Scientist: The target is a bacterial 4,5-dioxygenase: MAINGFHAHVYFDEHTFSQAAALCQAAHQRFSIPMGHMHRKPVGPHPCWSCQLTLPRRLVGEVIPWLMASRNGLTVFVHGLSGDDLRDHTELVMWLGDSLPLDLSTFGLSP

The starting antibody Fv is: VH: EVTLKESGPALVKPTQTLTLTCTFSGFSLSDDNYGVGWIRQPPGKALEWLANIYFLDFKSYNPSLKNRLTISKDTSKNQVVLTMTNMDPVDTATYYCARVDGKGISVWGQGTMVTVSS VL: DIQMTQSPSSLSASVGDRVTITCLASEDIMKYLAWYQQKPGKAPKLLIYAASKLQSGVPSRFSGSGSGTDYTLTISSLQPEDFATYYCQQYFPSSPTFGGGTKVEIK

The two are predicted to dock like this:
Amino acid sequence: MAINGFHAHVYFDEHTFSQAAALCQAAHQRFSIPMGHMHRKPVGPHPCWSCQLTLPRRLVGEVIPWLMASRNGLTVFVHGLSGDDLRDHTELVMWLGDSLPLDLSTFGLSP
Amino acid sequence: EVTLKESGPALVKPTQTLTLTCTFSGFSLSDDNYGVGWIRQPPGKALEWLANIYFLDFKSYNPSLKNRLTISKDTSKNQVVLTMTNMDPVDTATYYCARVDGKGISVWGQGTMVTVSS
Amino acid sequence: DIQMTQSPSSLSASVGDRVTITCLASEDIMKYLAWYQQKPGKAPKLLIYAASKLQSGVPSRFSGSGSGTDYTLTISSLQPEDFATYYCQQYFPSSPTFGGGTKVEIK
Repeated sequence: MAINGFHAHVYFDEHTFSQAAALCQAAHQRFSIPMGHMHRKPVGPHPCWSCQLTLPRRLVGEVIPWLMASRNGLTVFVHGLSGDDLRDHTELVMWLGDSLPLDLSTFGLSP
Repeated sequence: EVTLKESGPALVKPTQTLTLTCTFSGFSLSDDNYGVGWIRQPPGKALEWLANIYFLDFKSYNPSLKNRLTISKDTSKNQVVLTMTNMDPVDTATYYCARVDGKGISVWGQGTMVTVSS
Repeated sequence: DIQMTQSPSSLSASVGDRVTITCLASEDIMKYLAWYQQKPGKAPKLLIYAASKLQSGVPSRFSGSGSGTDYTLTISSLQPEDFATYYCQQYFPSSPTFGGGTKVEIK
């Protein structure tokens, strides 16, 4: 089971929206990586507002250190992409900043 | 009910600057989820991406045409403008504006044909 | 720049045929791949996004598959309205690129 990529979710709220947008846009521009929607509500397992960055395996070693240095207090939830959503969000995880509880019910736990 | 409409000259002489305006409705560039892009298609040929612009004024250009292209927006008017300098007959094409988002290009304008000739 | 190589450039088929079109990306695009249909004199129309997700209103005979660098559009049973030119497009980096197109013609 190969991990060929990662998602990095930048967490924010109404007060940090502009800071999070700037961080995600800078990552997108600097590394030529996909940037998702700026979600202004909790979606999926995420407990707050978030924006997804998609990290190919070849770039993860450059992007993560840059995020560490640039996040300036924003929480960033990073997880691997294995094809198993539950495993991805429980076992294959990394937190930049304090971890937050995820809503795992969104994966519709197998039976 | 998302629509985009291209406007500009149908005929341009070689060396002149082309200015195209995209007027759109049903979404806004003040919304962080959307951008507007320009794509062209020479008669009988493949599609070629030109430029994108997003709500934070982030812009990107086709590298082979970067020195000839300028994209700008007026969010209050729901308009995006593409300027292309030093037009040549090989630039004869249908020019499309389009909404770009997480699906790639989700909605296309009808296109406007621009002919470059003496 | 990520180069998209689309094949074949054209094909002839009959109504009811299964049609397969391929796109090869020069680097891993992680399923950030869209397929468009274009009929003569018309703007392109989005069929498939994220390599395999069907756009609203698109018939289920259209399907997309692939990952990494190799992607495929399949039409399971060709209909008269499917004779058109098809384009793939990667939207992974900030500089999206299109395949060269595949013209599907009546045999």

Colleague: Every structure and effect described here comes from a computer model of the interface, not from measurement.

Scientist: Numbering each chain sequentially, what does light p.Tyr32Asn do?

Colleague: Predicted binding is greatly reduced. Light Tyr32, in CDR-L1, rests against target Pro34 and Thr54 and hydrogen-bonds to Thr54. Asparagine is probably too small to cover that surface, though the variant has no reliable pose to confirm it. The starting design remains the parent, the one to beat.

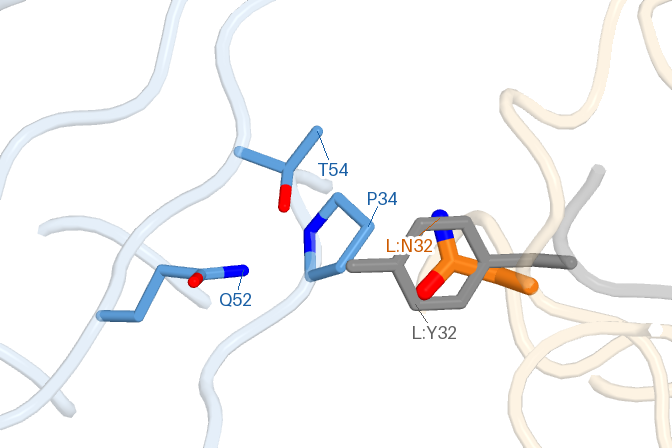
Light p.Tyr32Asn is shown with the old side chain gray, the new one orange, and target Pro34, Gln52 and Thr54 blue. In every panel, a dashed line is a polar contact in that particular model; the text counts only contacts that most of the models share.

Scientist: What about heavy p.Leu56Pro, in CDR-H2?

Colleague: It is predicted to be very harmful. The leucine lies against Ala21 and Gln25 on a target helix. The variant cannot be placed confidently, but proline may both shorten that reach and distort the loop.

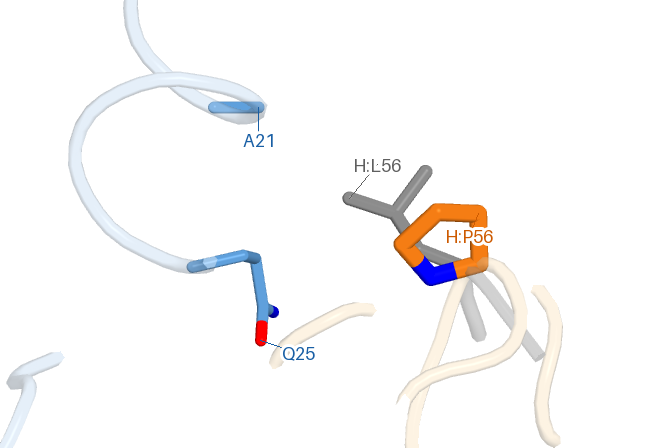
Heavy p.Leu56Pro appears beside target Ala21 and Gln25.

Scientist: And heavy p.Asp32Lys, in CDR-H1?

Colleague: Predicted binding is sharply reduced. The aspartate touches target Phe17 and Met38, both hydrophobic. A long, charged lysine plausibly suits them even less, although its position is uncertain.

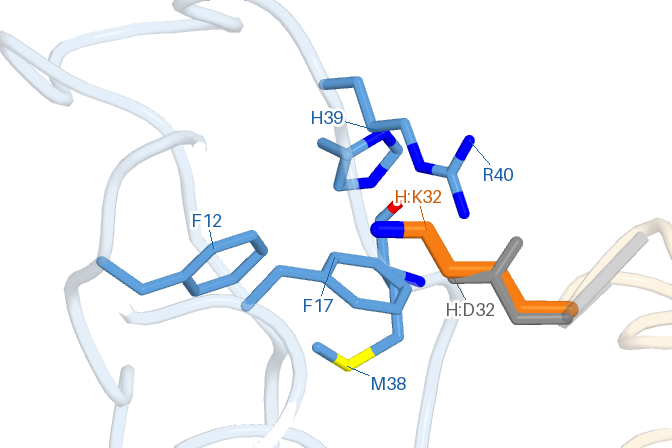
Heavy p.Asp32Lys is laid onto the parent's pose, near target Phe17, Met38 and Arg40.

Scientist: Next door, how does heavy p.Asn33Thr fare?

Colleague: This replacement is predicted to be harmful. Heavy Asn33 touches target His37 and hydrogen-bonds to it. Threonine is polar too, but its shorter, branched side chain may miss that bond. No dependable pose emerges.

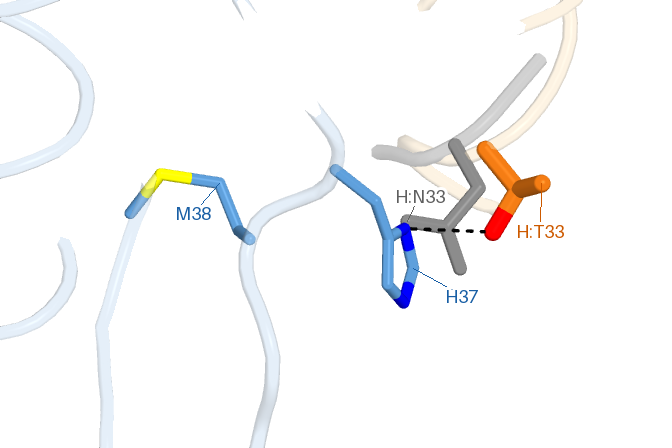
Heavy p.Asn33Thr is drawn with target His37 and Met38.

Scientist: What happens with light p.Phe92Asp, in CDR-L3?

Colleague: Predicted binding is greatly reduced. The phenylalanine lies against target Pro34 and Pro56, and aromatic rings pair well with proline rings. The new arrangement is unresolved, but a small acid offers little comparable nonpolar surface.

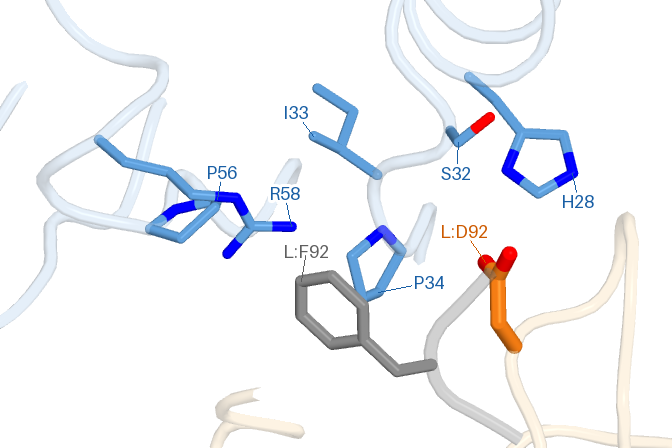
Light p.Phe92Asp is overlaid on the parent's pose, with target Pro34, Pro56 and Arg58.

Scientist: And the opposite charge, light p.Phe92Arg?

Colleague: That is also predicted to be very harmful, again without a trustworthy pose. Since both charges fare badly, the two target prolines seem to favor a nonpolar partner.

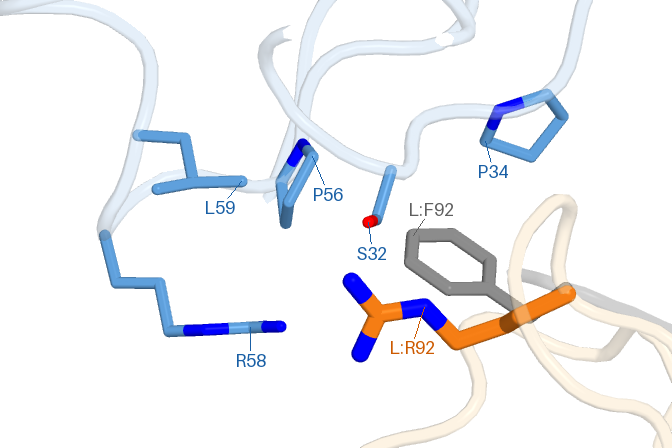
Light p.Phe92Arg is overlaid on the parent's pose, with target Pro34, Pro56 and Arg58.

Scientist: What does heavy p.Asp32Pro do?

Colleague: Predicted binding is greatly improved, and this variant becomes the parent. Proline keeps the contacts with target Phe17 and Met38 and adds Ala21. Nearby, heavy Asn33 now touches target Met38, heavy Phe55 meets target Gln25, and heavy Leu56 reaches target Ala22. A compact nonpolar ring probably suits this hydrophobic patch, and its rigidity may help position the neighbors.

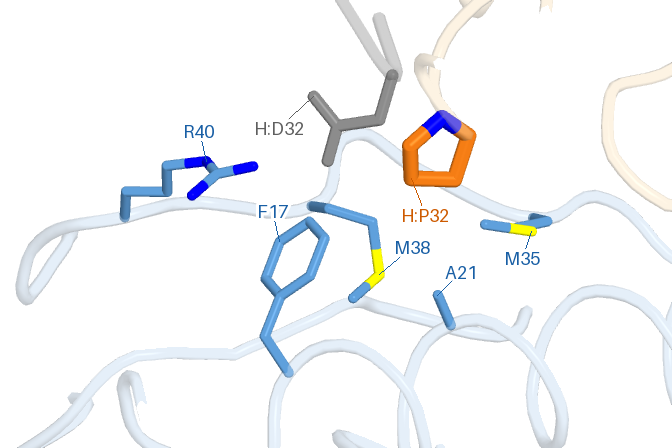
Heavy p.Asp32Pro is shown among target Phe17, Ala21 and Met38.

Scientist: How about proline one position along, heavy p.Asn33Pro?

Colleague: There it is predicted to be very harmful. In this parent, heavy Asn33 touches target His37 and Met38 and hydrogen-bonds to the Met38 backbone. Proline touches target Gly36 and His37 but lacks that bond, and heavy Pro32 loses target Ala21. New contacts from heavy Phe55 and light Pro93 apparently do not compensate.

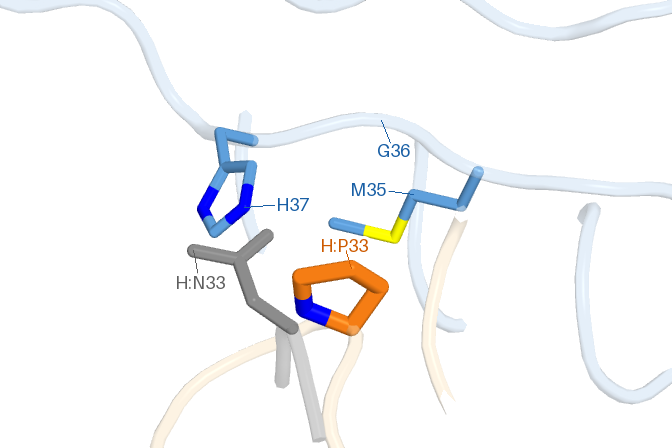
Heavy p.Asn33Pro is shown with the parent laid onto the new pose, beside target Met35, Gly36 and His37.

Scientist: What comes of heavy p.Pro32Val?

Colleague: Predicted binding is reduced. Valine keeps target Met38 but trades Phe17 and Ala21 for Gln25, while heavy Phe55 and Leu56 lose target Ala21 and Ala22, respectively. Being small and nonpolar seems insufficient, so proline's shape probably matters.

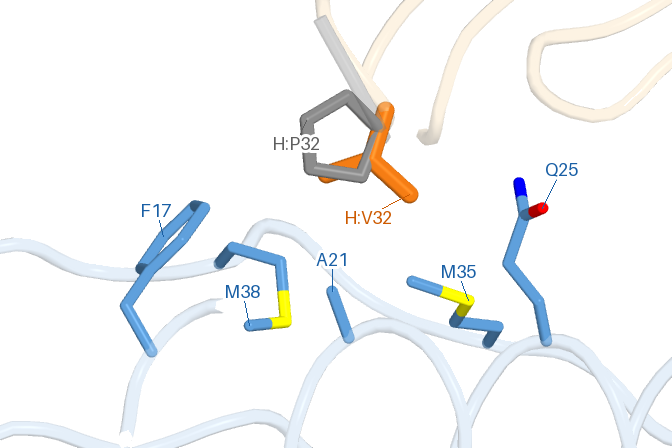
Heavy p.Pro32Val appears with target Phe17, Ala21, Gln25 and Met38.

Scientist: And heavy p.Asn33Arg?

Colleague: It is predicted to be very harmful. The model gives no firm placement, but arginine is probably too long to reproduce asparagine's bond to the target Met38 backbone.

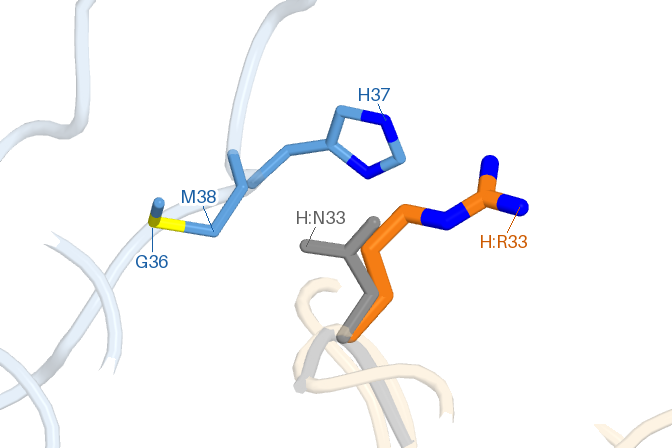
Heavy p.Asn33Arg is laid onto the parent's pose, near target Gly36, His37 and Met38.

Scientist: Back in CDR-L1, what about light p.Tyr32Lys?

Colleague: This round leaves predicted binding reduced. Lysine still lies against target Pro34 and Thr54, but the hydrogen bond to Thr54 is gone. Tyrosine's advantage may be that it supplies both a broad ring and a well-placed polar group.

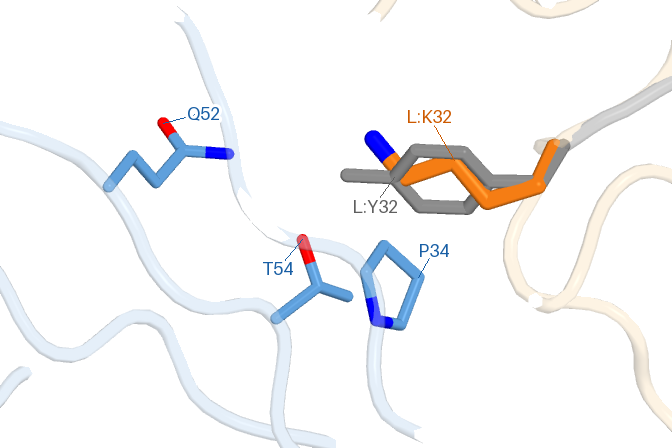
Light p.Tyr32Lys is drawn with target Pro34, Gln52 and Thr54.

Scientist: How does heavy p.Pro32Gln compare with the parent?

Colleague: Predicted binding is greatly reduced. Of proline's target partners, glutamine retains only Met38. Heavy Asn33 stops nestling against that methionine, and heavy Phe55 loses target Ala21 and Gln25, although light Pro93 gains contacts. A flexible polar side chain seems to loosen the heavy chain's fit.

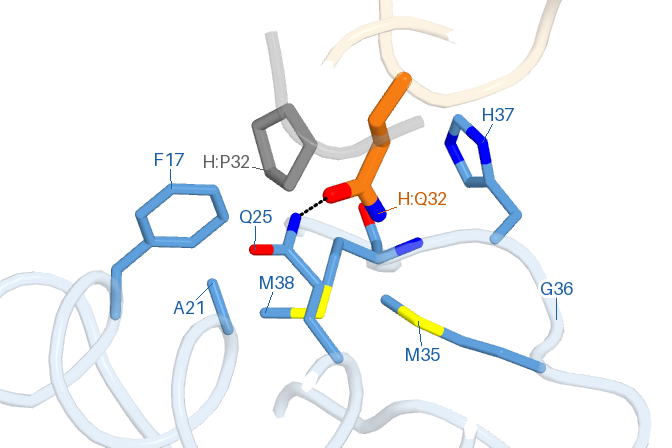
Heavy p.Pro32Gln is shown among target Phe17, Ala21, Gln25 and Met38.

Scientist: What about heavy p.Asn33Ile?

Colleague: Isoleucine is predicted to be very harmful, and its pose is uncertain. Its side chain cannot hydrogen-bond to the target Met38 backbone. Together with threonine, proline and arginine, it suggests that this site needs asparagine's particular size and polar geometry.

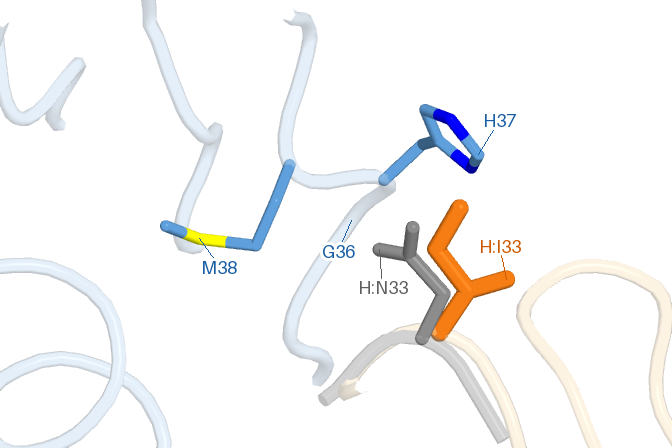
Heavy p.Asn33Ile is overlaid on the parent's pose, beside target Gly36, His37 and Met38.

Scientist: In CDR-L3, what does light p.Ser94Asn do?

Colleague: Predicted binding is essentially unchanged. Either residue hydrogen-bonds to target Ser32, which may explain the tolerance. Asparagine also presses against that serine, and light Pro93 gains contacts while light Met30 loses target Gly5. The parent keeps light Ser94.

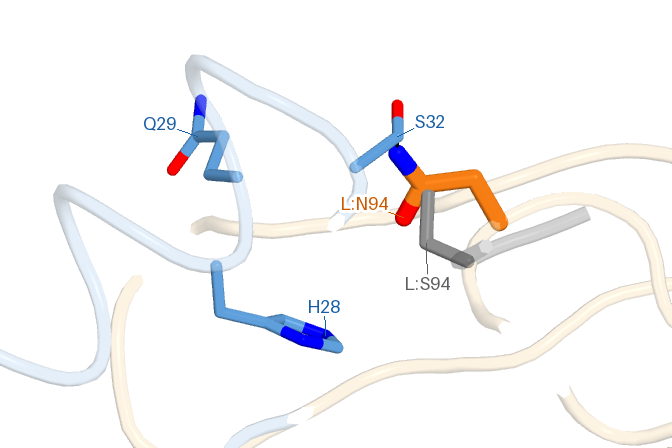
Light p.Ser94Asn appears with target His28, Gln29 and Ser32.

Scientist: And its neighbor, light p.Pro93Arg?

Colleague: That is predicted to be helpful, and it carries forward into the new parent. Proline only grazes target Ser32, whereas arginine lies against it and hydrogen-bonds to both its backbone and side chain. The backbone of light Ser94 also gains a bond to it. These bonds presumably outweigh the nearby positive charge of target Arg58 and the lost contact between light Met30 and target Gly5.

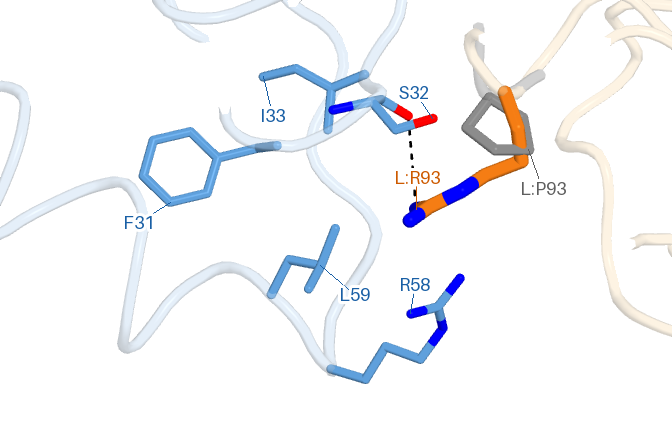
Light p.Pro93Arg is drawn with target Ser32, Ile33 and Arg58.

Scientist: What happens with light p.Phe92Asn?

Colleague: Predicted binding is sharply reduced. Where phenylalanine covers target Pro34 and Pro56, asparagine merely brushes target Ser32, Ile33 and Pro34. Light Arg93 also loses a bond to target Ser32, and new heavy-chain backbone bonds to target Gln25 do not make up the difference. Asparagine is neutral, so losing the ring is the likely problem shared by all three replacements here.

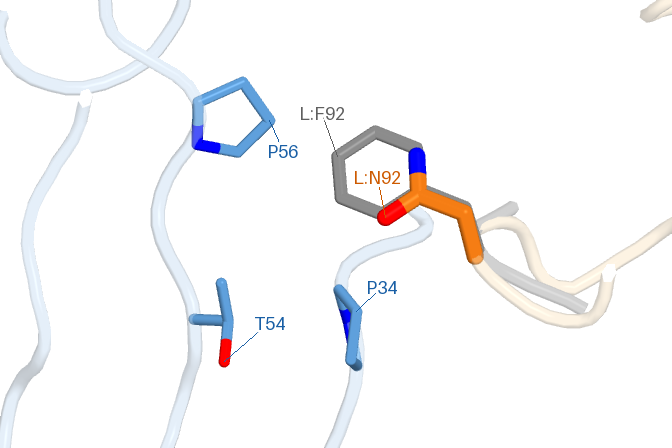
Light p.Phe92Asn is shown beside target Pro34, Thr54 and Pro56.

Scientist: How does heavy p.Phe58Arg, in CDR-H2, fare?

Colleague: It is predicted to be harmful. Arginine keeps phenylalanine's contacts with target Gln25 and Gln29 and adds Ala26, so the contacts alone do not explain the result.

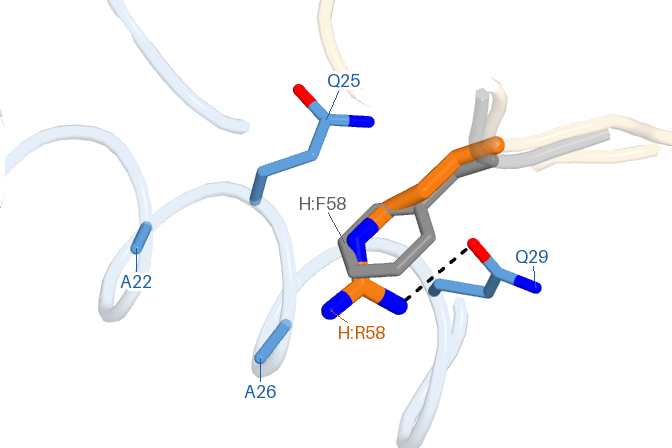
Heavy p.Phe58Arg appears with target Gln25, Ala26 and Gln29.

Scientist: And heavy p.Gly102Glu, in CDR-H3?

Colleague: Predicted binding is improved, making this the parent. Glycine has no consistent target contact, and glutamate only skims target His37. A polar attraction or a less flexible loop could contribute, but so faint a contact leaves the reason open.

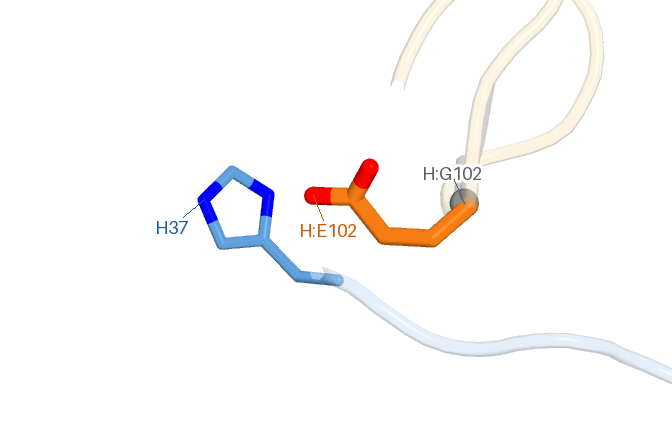
Heavy p.Gly102Glu is drawn beside target His37.

Scientist: Which design ranks highest overall?

Colleague: The one combining heavy p.Asp32Pro, heavy p.Gly102Glu and light p.Pro93Arg. Its predicted binding is greatly improved over the start, and its interface is modelled with confidence.

Its sequence is: VH: EVTLKESGPALVKPTQTLTLTCTFSGFSLSDPNYGVGWIRQPPGKALEWLANIYFLDFKSYNPSLKNRLTISKDTSKNQVVLTMTNMDPVDTATYYCARVDEKGISVWGQGTMVTVSS VL: DIQMTQSPSSLSASVGDRVTITCLASEDIMKYLAWYQQKPGKAPKLLIYAASKLQSGVPSRFSGSGSGTDYTLTISSLQPEDFATYYCQQYFRSSPTFGGGTKVEIK

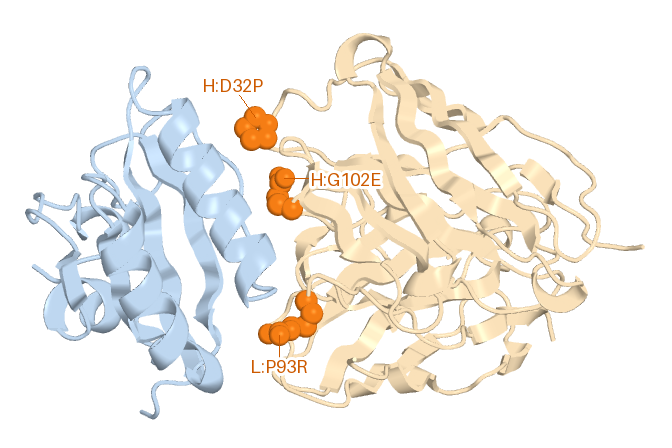
The whole final complex shows the target in pale blue, the binder in pale orange, and side chains that differ from the start as orange spheres.

Scientist: So what does this target want from a binder?

Colleague: On the heavy chain, the predictions favor a compact, rigid Pro32 against target Phe17, Ala21 and Met38, with Asn33 bonding to the target Met38 backbone. Aromatic and nonpolar side chains, heavy Tyr54, Phe55, Leu56 and Phe58, line the target helix around Gln25. Glutamate is preferred to glycine at heavy 102.

On the light chain, they favor aromatic rings around target Pro34: Tyr32, which also bonds to target Thr54, and Phe92, which also meets target Pro56. Target Ser32 is best served by hydrogen-bonding partners, arginine at light 93 and serine or asparagine at light 94. Light Glu27 forms a salt bridge with target Arg58, and light Met30 rests on target Thr54 and Pro56, though no round tests either.

The predictions argue against swapping light Tyr32, light Phe92 or heavy Phe58 for the polar or charged residues tried, putting polar or charged side chains at heavy 32, or replacing heavy Asn33. Proline depends on its setting: it is predicted to be very helpful at heavy 32 and very harmful at heavy 33 and 56.